# Editing an antibody Fv against an Eggerthella molybdenum-pterin-binding protein

The target was a molybdenum-pterin-binding protein from an unclassified Eggerthella, possibly a single domain of it.

Target sequence: MSARNQIEGAVVAVKDGAVNSHVTIEDESGVRISGSITNEAIEQLGLKEGGKAAAIIKSTNVMVTVG

Starting Fv, numbered sequentially along each chain: VH: QVQLVQSGAEVKKPGSSVKVSCKASGGNFRKDEIGWVRQAPGQGLEWVGSVYALNGTPNYARKFQGRVTITADKSSNIAYMELTSLRFEDTAVYYCARVNGIVFLSEDPYVTSYMDVWGQGTTVTVSS VL: QSALTQPPSASGSPGQSVTISCTGTYNDDRYLNYVSWYQQHAGKVPKLMIFENSKRASGVPDRFSGSKSGNTASLTVSGLQAEDEADYYCSSYDVKLQSHVFGGGTKLTVL

Co-folded model of the target and the binder:
Amino acid sequence: MSARNQIEGAVVAVKDGAVNSHVTIEDESGVRISGSITNEAIEQLGLKEGGKAAAIIKSTNVMVTVG
Amino acid sequence: QVQLVQSGAEVKKPGSSVKVSCKASGGNFRKDEIGWVRQAPGQGLEWVGSVYALNGTPNYARKFQGRVTITADKSSNIAYMELTSLRFEDTAVYYCARVNGIVFLSEDPYVTSYMDVWGQGTTVTVSS
Amino acid sequence: QSALTQPPSASGSPGQSVTISCTGTYNDDRYLNYVSWYQQHAGKVPKLMIFENSKRASGVPDRFSGSKSGNTASLTVSGLQAEDEADYYCSSYDVKLQSHVFGGGTKLTVL
């Protein structure tokens, strides 16, 4: 029942930074998307490798190209 | 229209093991997280654990760590819950349920989790 | 800390409204820890009624409503009908335990 423009999959990498971590999600087709969230959010939301997560992408951040 | 159909009732002796199956149909099992909830006679609902079918990653409630194994077979669309070293207090109805919800990675990250489709339940009776 | 406390029973007459509370140690205002509500008729499987605090599941009448304020979630059933007699459970994902928790259940009786 989720928001529009989302990509759901497994967390395949969490790369720690000082304040933020770089999180990569891989969907069932092998497509990967990465984003940044705070280390506090990762801890409080229980995000970990292997877990199920979704990236929510604002429609204004979606670029469309034609060949 | 996702449906979850569970294996039949089991009668087990203390110290033995039980493996309950949960077959999904009508959806995309590869995307599902299948949870297990039990209910002892006259008692409330108790979370046992779950498995994310895409990669087989389980999550177990602390109470069941070491005694439960929850798996998913993507080729057959069946999730399994195996509970070992059975005790009399493990007598319960065991439900599988599709867990709908996820950690949402956005500017304001959040977690939501709810069980929207339930199997019919499998009665497990532990008696000597 | 992760326990969800519900009254063991609640009752009302047909046509009245009843509110069932679910009190627990939820996260602070910065992180939403959503509550779901389940209805279970005697001898039947649980059924999702409310998710994400206030959203009704498909097919659930609008006389069922949910809300959450601070550490208390509420399920309100208005216009009570005989078929509303059931057990009601709240549930939440406890981030610290990384596990689901259920309230103890409330038996709703329609007089």

All structures and binding outcomes described here were computed, and none was measured.

## VH K31Q and F104K

The first variant paired VH K31Q with F104K and was predicted to boost binding. In CDR-H1, Lys31 had formed a salt bridge with target Glu28, which Gln31 only grazed. In CDR-H3, Phe104 had rested on target Ala54 and Ile56. Lys104, a long chain with a polar tip, stayed against Ile56 and added a hydrogen bond to Gln6. CDR-H2 also shifted away from target Gly9 and Ala10 toward Lys48 through Gly50. Neither edit could take sole credit, and both entered the template, the best design so far.

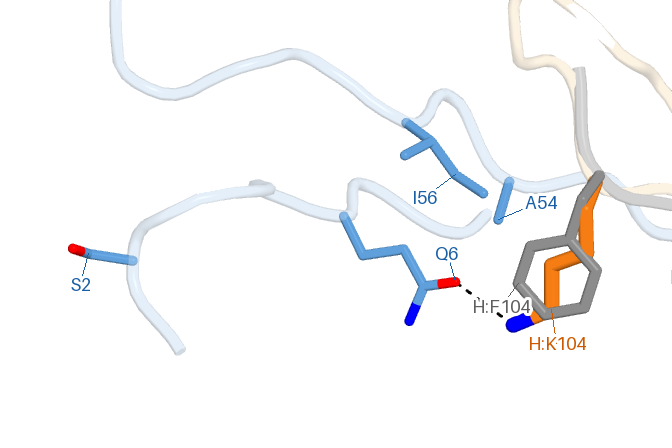
VH F104K beside target Gln6, Ala54 and Ile56, with the old side chain gray, the new one orange and the target blue. Throughout, dashed lines are the polar contacts of just the one model drawn; some don't hold up in repeat predictions, and the text doesn't count them.

## VH Q31K

Reverting with VH Q31K ranked lower than the template. Lys31 lay against target Glu28 without recovering the salt bridge, while VH Tyr52 returned to Gly9 and Ala10 and CDR-H2 lost contacts with Lys48 through Gly50. In this background, lysine seemed to favor a poorer placement of the neighboring loop, so Gln31 stayed.

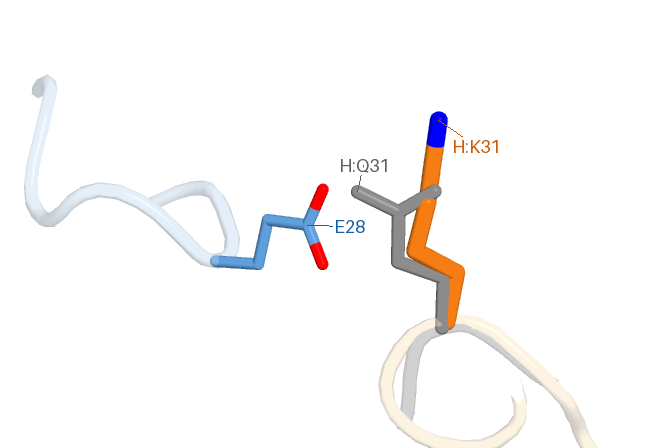
VH Q31K near target Glu28, with the old binder laid onto the new pose.

## VH Y52I

VH Y52I was expected to reduce affinity sharply. Tyr52, in CDR-H2, had covered target Gly50 and Gly51, where the absence of side chains lets a flat ring approach the backbone. This template may have depended on that fit, but the variant could not be placed reliably enough to tell. It was dropped.

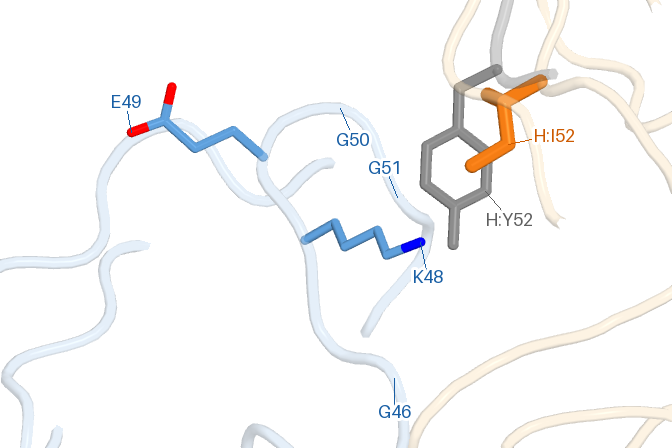
VH Y52I beside target Lys48, Gly50 and Gly51.

## VH Y52N, G101E and I102L

With VH Y52N, G101E and I102L together, the modelled interface deteriorated badly. The edits removed the ring over target Gly50 and Gly51, put a charge where Gly101 had brushed Lys52, and reshaped a side chain that had touched Glu8 and Lys52 through Ala54. No trustworthy complex emerged to separate their effects, and none was kept.

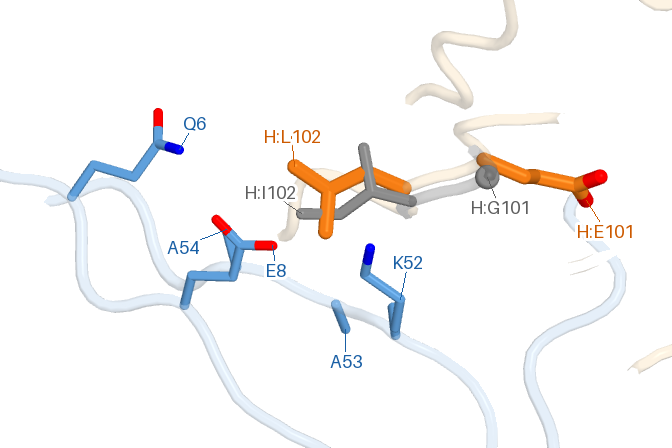
VH I102L and G101E near target Glu8, Lys52, Ala53 and Ala54.

## VH Q31H and L54E

The predicted effect of VH Q31H with L54E was strongly negative. Both original residues were peripheral, Gln31 skimming target Glu28 and Lys52, and Leu54 skimming Ala10 and Gly50. Such light contacts did not explain so large a loss, and the new pose was too uncertain to read. The template stood.

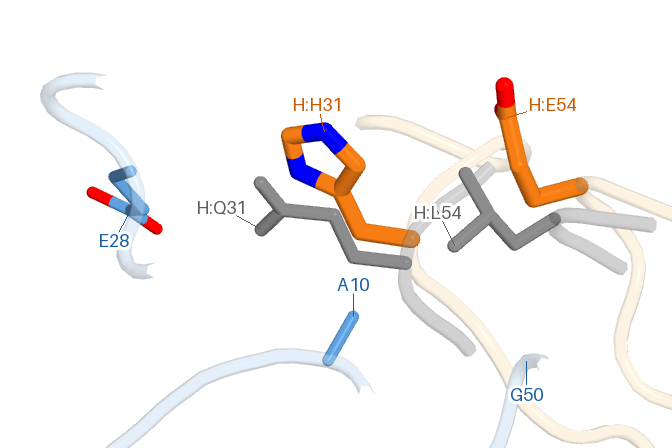
VH L54E and Q31H near target Ala10, Glu28 and Gly50.

## VH N59E and P109L

VH N59E plus P109L ranked far lower. Asn59 had hydrogen-bonded to target Lys48, and Pro109 had sat against Ile37. Glutamate near a lysine and leucine near an isoleucine both looked chemically reasonable, yet no credible binding arrangement resulted. Losing proline's constraint on CDR-H3 was one possible cause, and both edits were discarded.

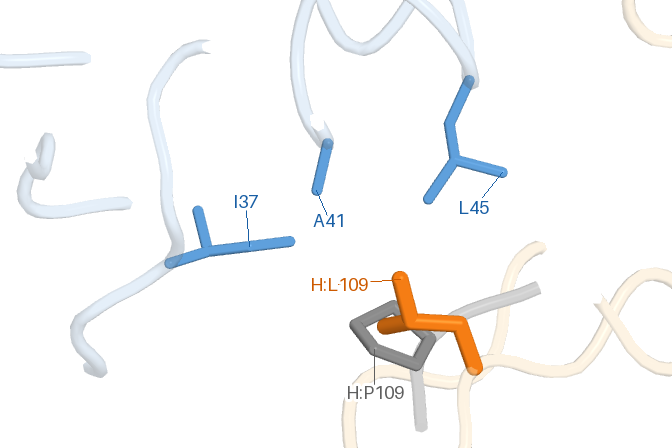
VH P109L near target Ile37, Ala41 and Leu45.

## VH T57D

On its own, VH T57D was predicted to diminish binding greatly. Thr57, in CDR-H2, had leaned on target Lys48 and hydrogen-bonded to the backbone of Glu49. Aspartate lacks both the methyl and the hydroxyl and would bring a negative charge near Glu49. With the pose unresolved, that explanation remained an inference. Thr57 stayed.

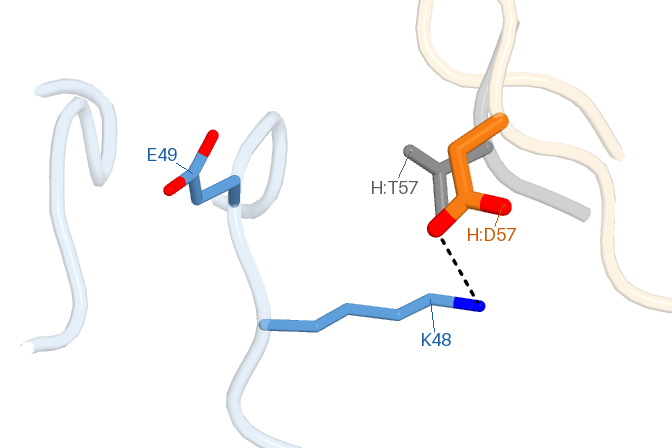
VH T57D beside target Lys48 and Glu49.

## VH G101H

The modelled interface improved with VH G101H. Gly101, in CDR-H3, had only brushed target Lys52, whereas histidine reached the backbone of Leu45, at the end of a helix, and hydrogen-bonded to it. VH Asn100 gained a hydrogen bond to target Lys52, and VH Tyr52 and Tyr110 met Lys48 and Ile56, respectively. These gains apparently outweighed the loss of CDR-H2 hydrogen bonds to Lys48 and Glu49. His101 joined the template.

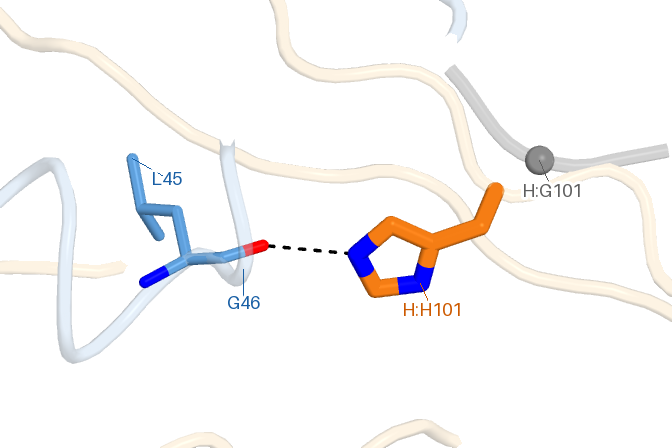
VH G101H beside target Leu45 and Gly46.

## VH Y52D and VL D28N

Combining VH Y52D with VL D28N had a negative predicted effect. Tyr52 had spanned target Lys48, Gly50 and Gly51 and hydrogen-bonded to the glycine backbones. Asp52 gave up the glycines for a salt bridge with Lys48, and VH Asp32 formed another with target Lys52. VL position 28 had no persistent contact either way. Exposed charge pairs probably repaid the lost fit poorly, although the edits were not separated. Neither was retained.

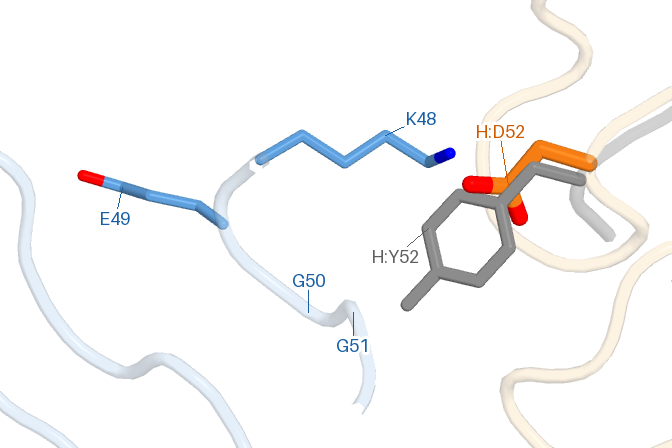
VH Y52D beside target Lys48, Gly50 and Gly51.

## VH P109K

VH P109K was expected to reduce affinity. Lysine still lay against target Ile37, and VL Gln98 even gained contact with Glu43 and Gln44, so the contacts did not account for the decline. Proline's rigidity may have mattered, which would also fit the earlier leucine variant. The template kept Pro109.

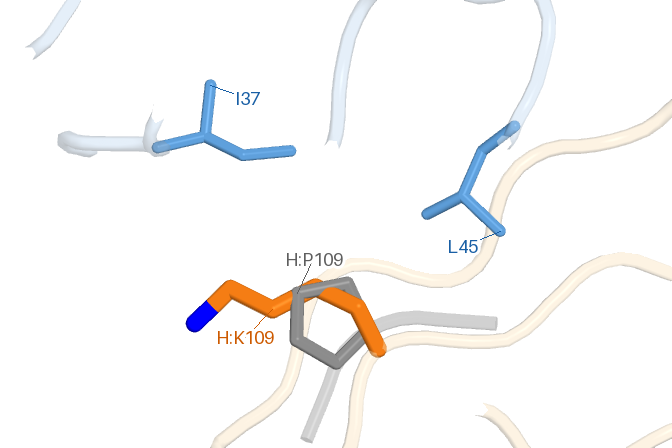
VH P109K beside target Ile37 and Leu45.

## VH I102L, VH E107Q and VL V95L

The variant carrying VH I102L, VH E107Q and VL V95L ranked lower. Leu102 kept isoleucine's contacts with target Lys52 and Ala53 and added Glu8, while VL Leu95 was as marginal near Gln44 and Leu45 as valine had been. The clearest loss was the salt bridge from Glu107 to target Lys58, which neutral glutamine could not form. That was the likeliest cause, though unproven, and all three edits were dropped.

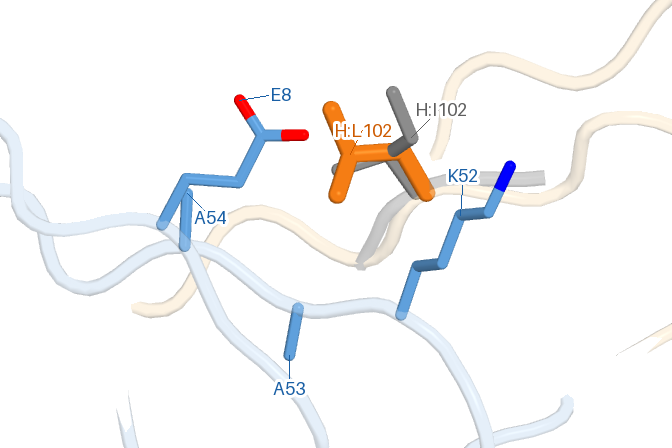
VH I102L beside target Glu8, Lys52 and Ala53.

## VH S106F

VH S106F was predicted to boost binding. Ser106, in CDR-H3, had hardly reached target Ile56. Phenylalanine settled against Val23, Ser34, Gly35 and Ala55, strand residues whose small or absent side chains left room for a ring. Burying that surface probably drove the gain, alongside added contacts from VH Lys104 to Ala54, VH Pro109 to Leu45 and VL Gln98 to Glu43. This became the template.

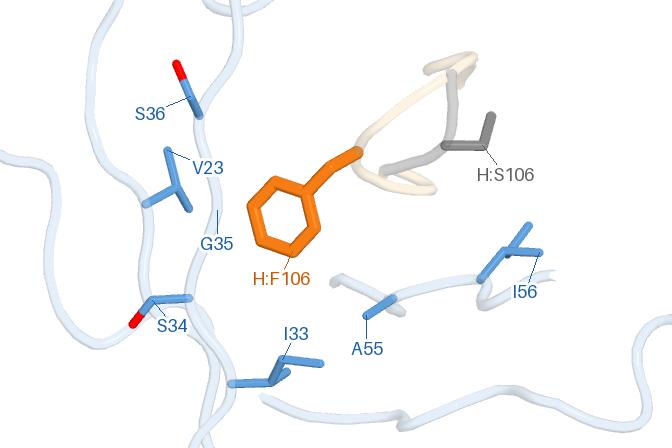
VH S106F against target Val23, Ser34, Gly35 and Ala55.

## VH H101Y, VL D28L and VL R30S

VH H101Y with VL D28L and R30S made the modelled interface deteriorate markedly. Tyr101 preserved the hydrogen bond to the target Leu45 backbone, and VL position 28 stayed off the target. In CDR-L1, however, Ser30 lost arginine's salt bridge to Glu40, and VH Tyr52 loosened from Gly50 and Gly51. The missing charge or the bulkier ring could each have contributed. Nothing was carried forward.

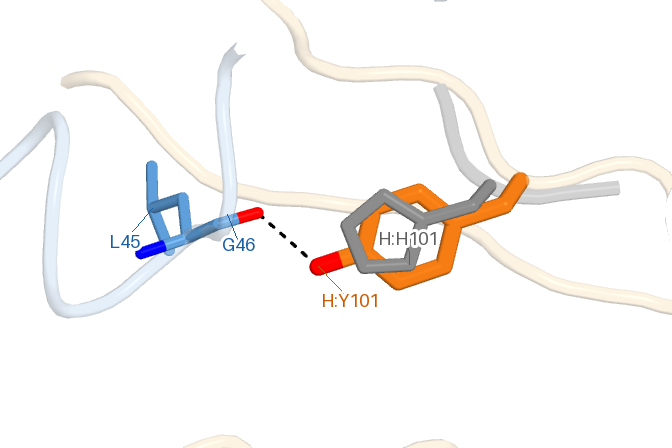
VH H101Y beside target Leu45 and Gly46.

## VL R30K

The predicted effect of VL R30K was essentially neutral. Lysine maintained the salt bridge to target Glu40, on a helix, suggesting that positive charge mattered more here than arginine's particular shape. With no clear gain, the template retained Arg30.

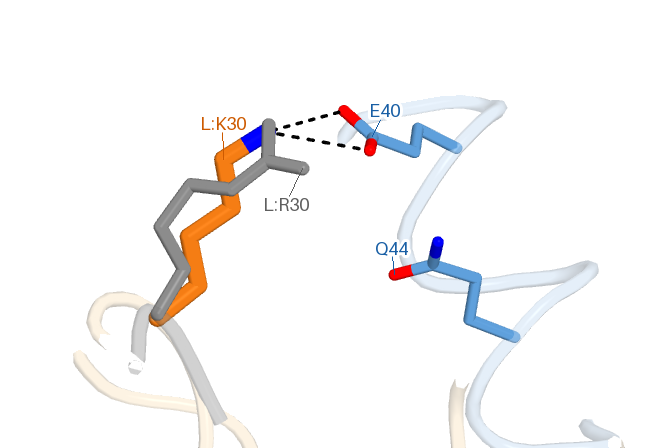
VL R30K near target Glu40 and Gln44.

## VH Y52R, F106H and P109F

Together, VH Y52R, F106H and P109F were expected to reduce affinity severely. They put a positive charge beside target Lys48, a more polar ring at the Val23 and Ala55 patch, and a bulky side chain where proline had met Ile37 and Leu45. Any of these could have hurt, and the model offered no dependable pose to decide among them. The template was unchanged.

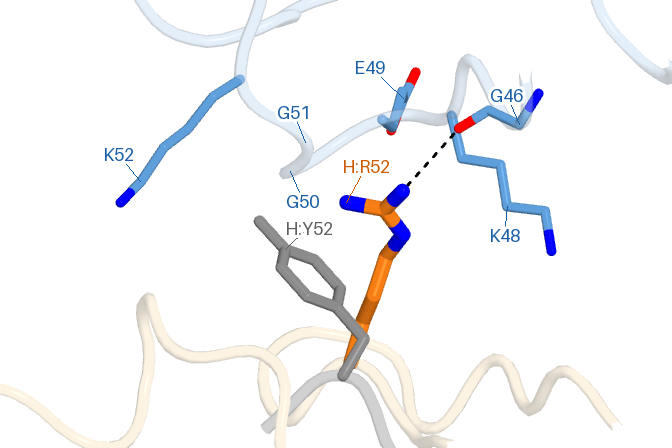
VH Y52R near target Lys48, Gly50 and Lys52.

## VH Q31K, VH Y52I and VL Y93W

VH Q31K, VH Y52I and VL Y93W together ranked higher. In CDR-L3, Tyr93 had only skirted target Gln44 through Gly46. The larger tryptophan covered Leu45 and Gly46 and hydrogen-bonded to the Gln44 backbone. Ile52 touched Lys48 and Gly50 without tyrosine's hydrogen bonds, while Lys31 came only faintly within reach of Glu28 and Lys52. VH Asn55 regained its bond to the Glu49 backbone, and VL Gln98 lost one to Glu43.

Both VH edits had ranked lower alone on an earlier template. Trp93 may have offset their cost, or His101 and Phe106 may have made the pose less dependent on CDR-H2. No variant distinguished these possibilities, and all three edits entered the template.

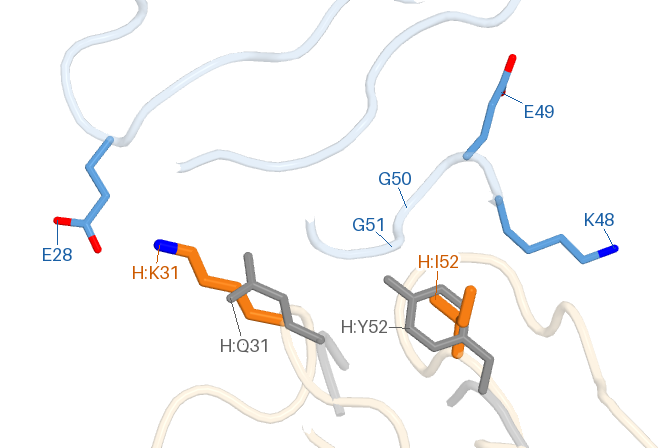
VH Y52I and Q31K near target Glu28, Lys48 and Gly50.

## VH V103T, VH Y110M and VL W93N

VH V103T and Y110M with VL W93N were predicted to diminish binding substantially. Thr103 kept valine's contacts and backbone hydrogen bonds, but placed a hydroxyl against nonpolar target Leu45 and Leu47. Met110, like tyrosine, scarcely met Leu45. VL Asn93 lost tryptophan's hold on Gln44 through Gly46, and VH Ile52 and Asn55 let go of Lys48 through Gly50. Losing the ring and burying a hydroxyl were both plausible causes, and the variant was rejected.

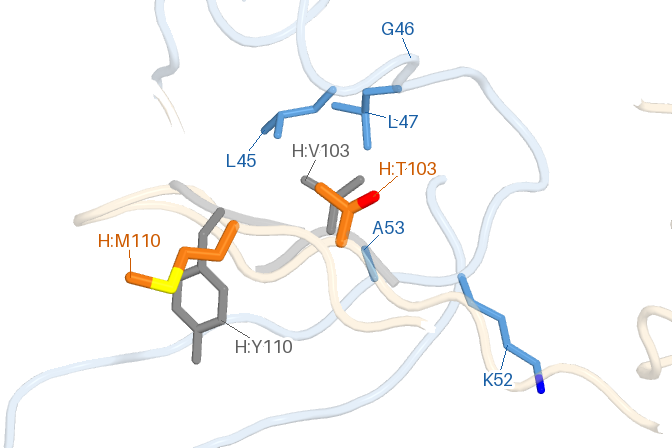
VH V103T and Y110M near target Leu45, Leu47 and Lys52.

## The best design and what the target favored

The best design overall carried VH Y52I, G101H, F104K and S106F and VL Y93W, with VH position 31 back at its original lysine. It ranked far higher than the start and had a confidently predicted interface.

Final Fv: VH: QVQLVQSGAEVKKPGSSVKVSCKASGGNFRKDEIGWVRQAPGQGLEWVGSVIALNGTPNYARKFQGRVTITADKSSNIAYMELTSLRFEDTAVYYCARVNHIVKLFEDPYVTSYMDVWGQGTTVTVSS VL: QSALTQPPSASGSPGQSVTISCTGTYNDDRYLNYVSWYQQHAGKVPKLMIFENSKRASGVPDRFSGSKSGNTASLTVSGLQAEDEADYYCSSWDVKLQSHVFGGGTKLTVL

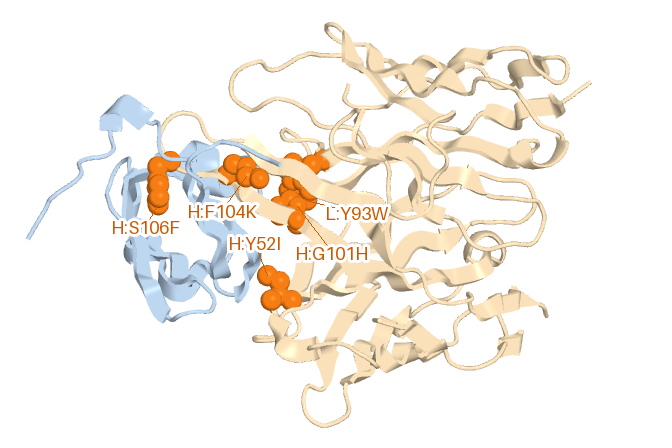
The final complex, with the target pale blue, the binder pale orange and side chains that differ from the start as orange spheres.

The predictions favored an interface built on CDR-H3. VH Val103 and Leu105 paired their backbones with the target strand from Lys52 to Ile56 and laid nonpolar side chains on Ile37, Leu45 and Leu47. Around that core, the best-supported gains were a hydrogen-bonding histidine at VH 101 and a nonpolar aromatic ring at VH 106. Lysine at VH 104 and tryptophan at VL 93 also fitted well, although their benefit was seen only alongside other edits. VL Tyr31 covered the helical surface at Ala41, Gln44 and Leu45.

At the edges, the models favored an acid at VH 107 for target Lys58 and either arginine or lysine at VL 30 for Glu40. They argued against aspartate at VH 57, replacing VH Pro109, putting small polar residues at VL 93 or trading close packing for exposed salt bridges. VH 52 did best with tyrosine or, in the later setting, isoleucine, a reminder that an edit's predicted value depended on the rest of the binder.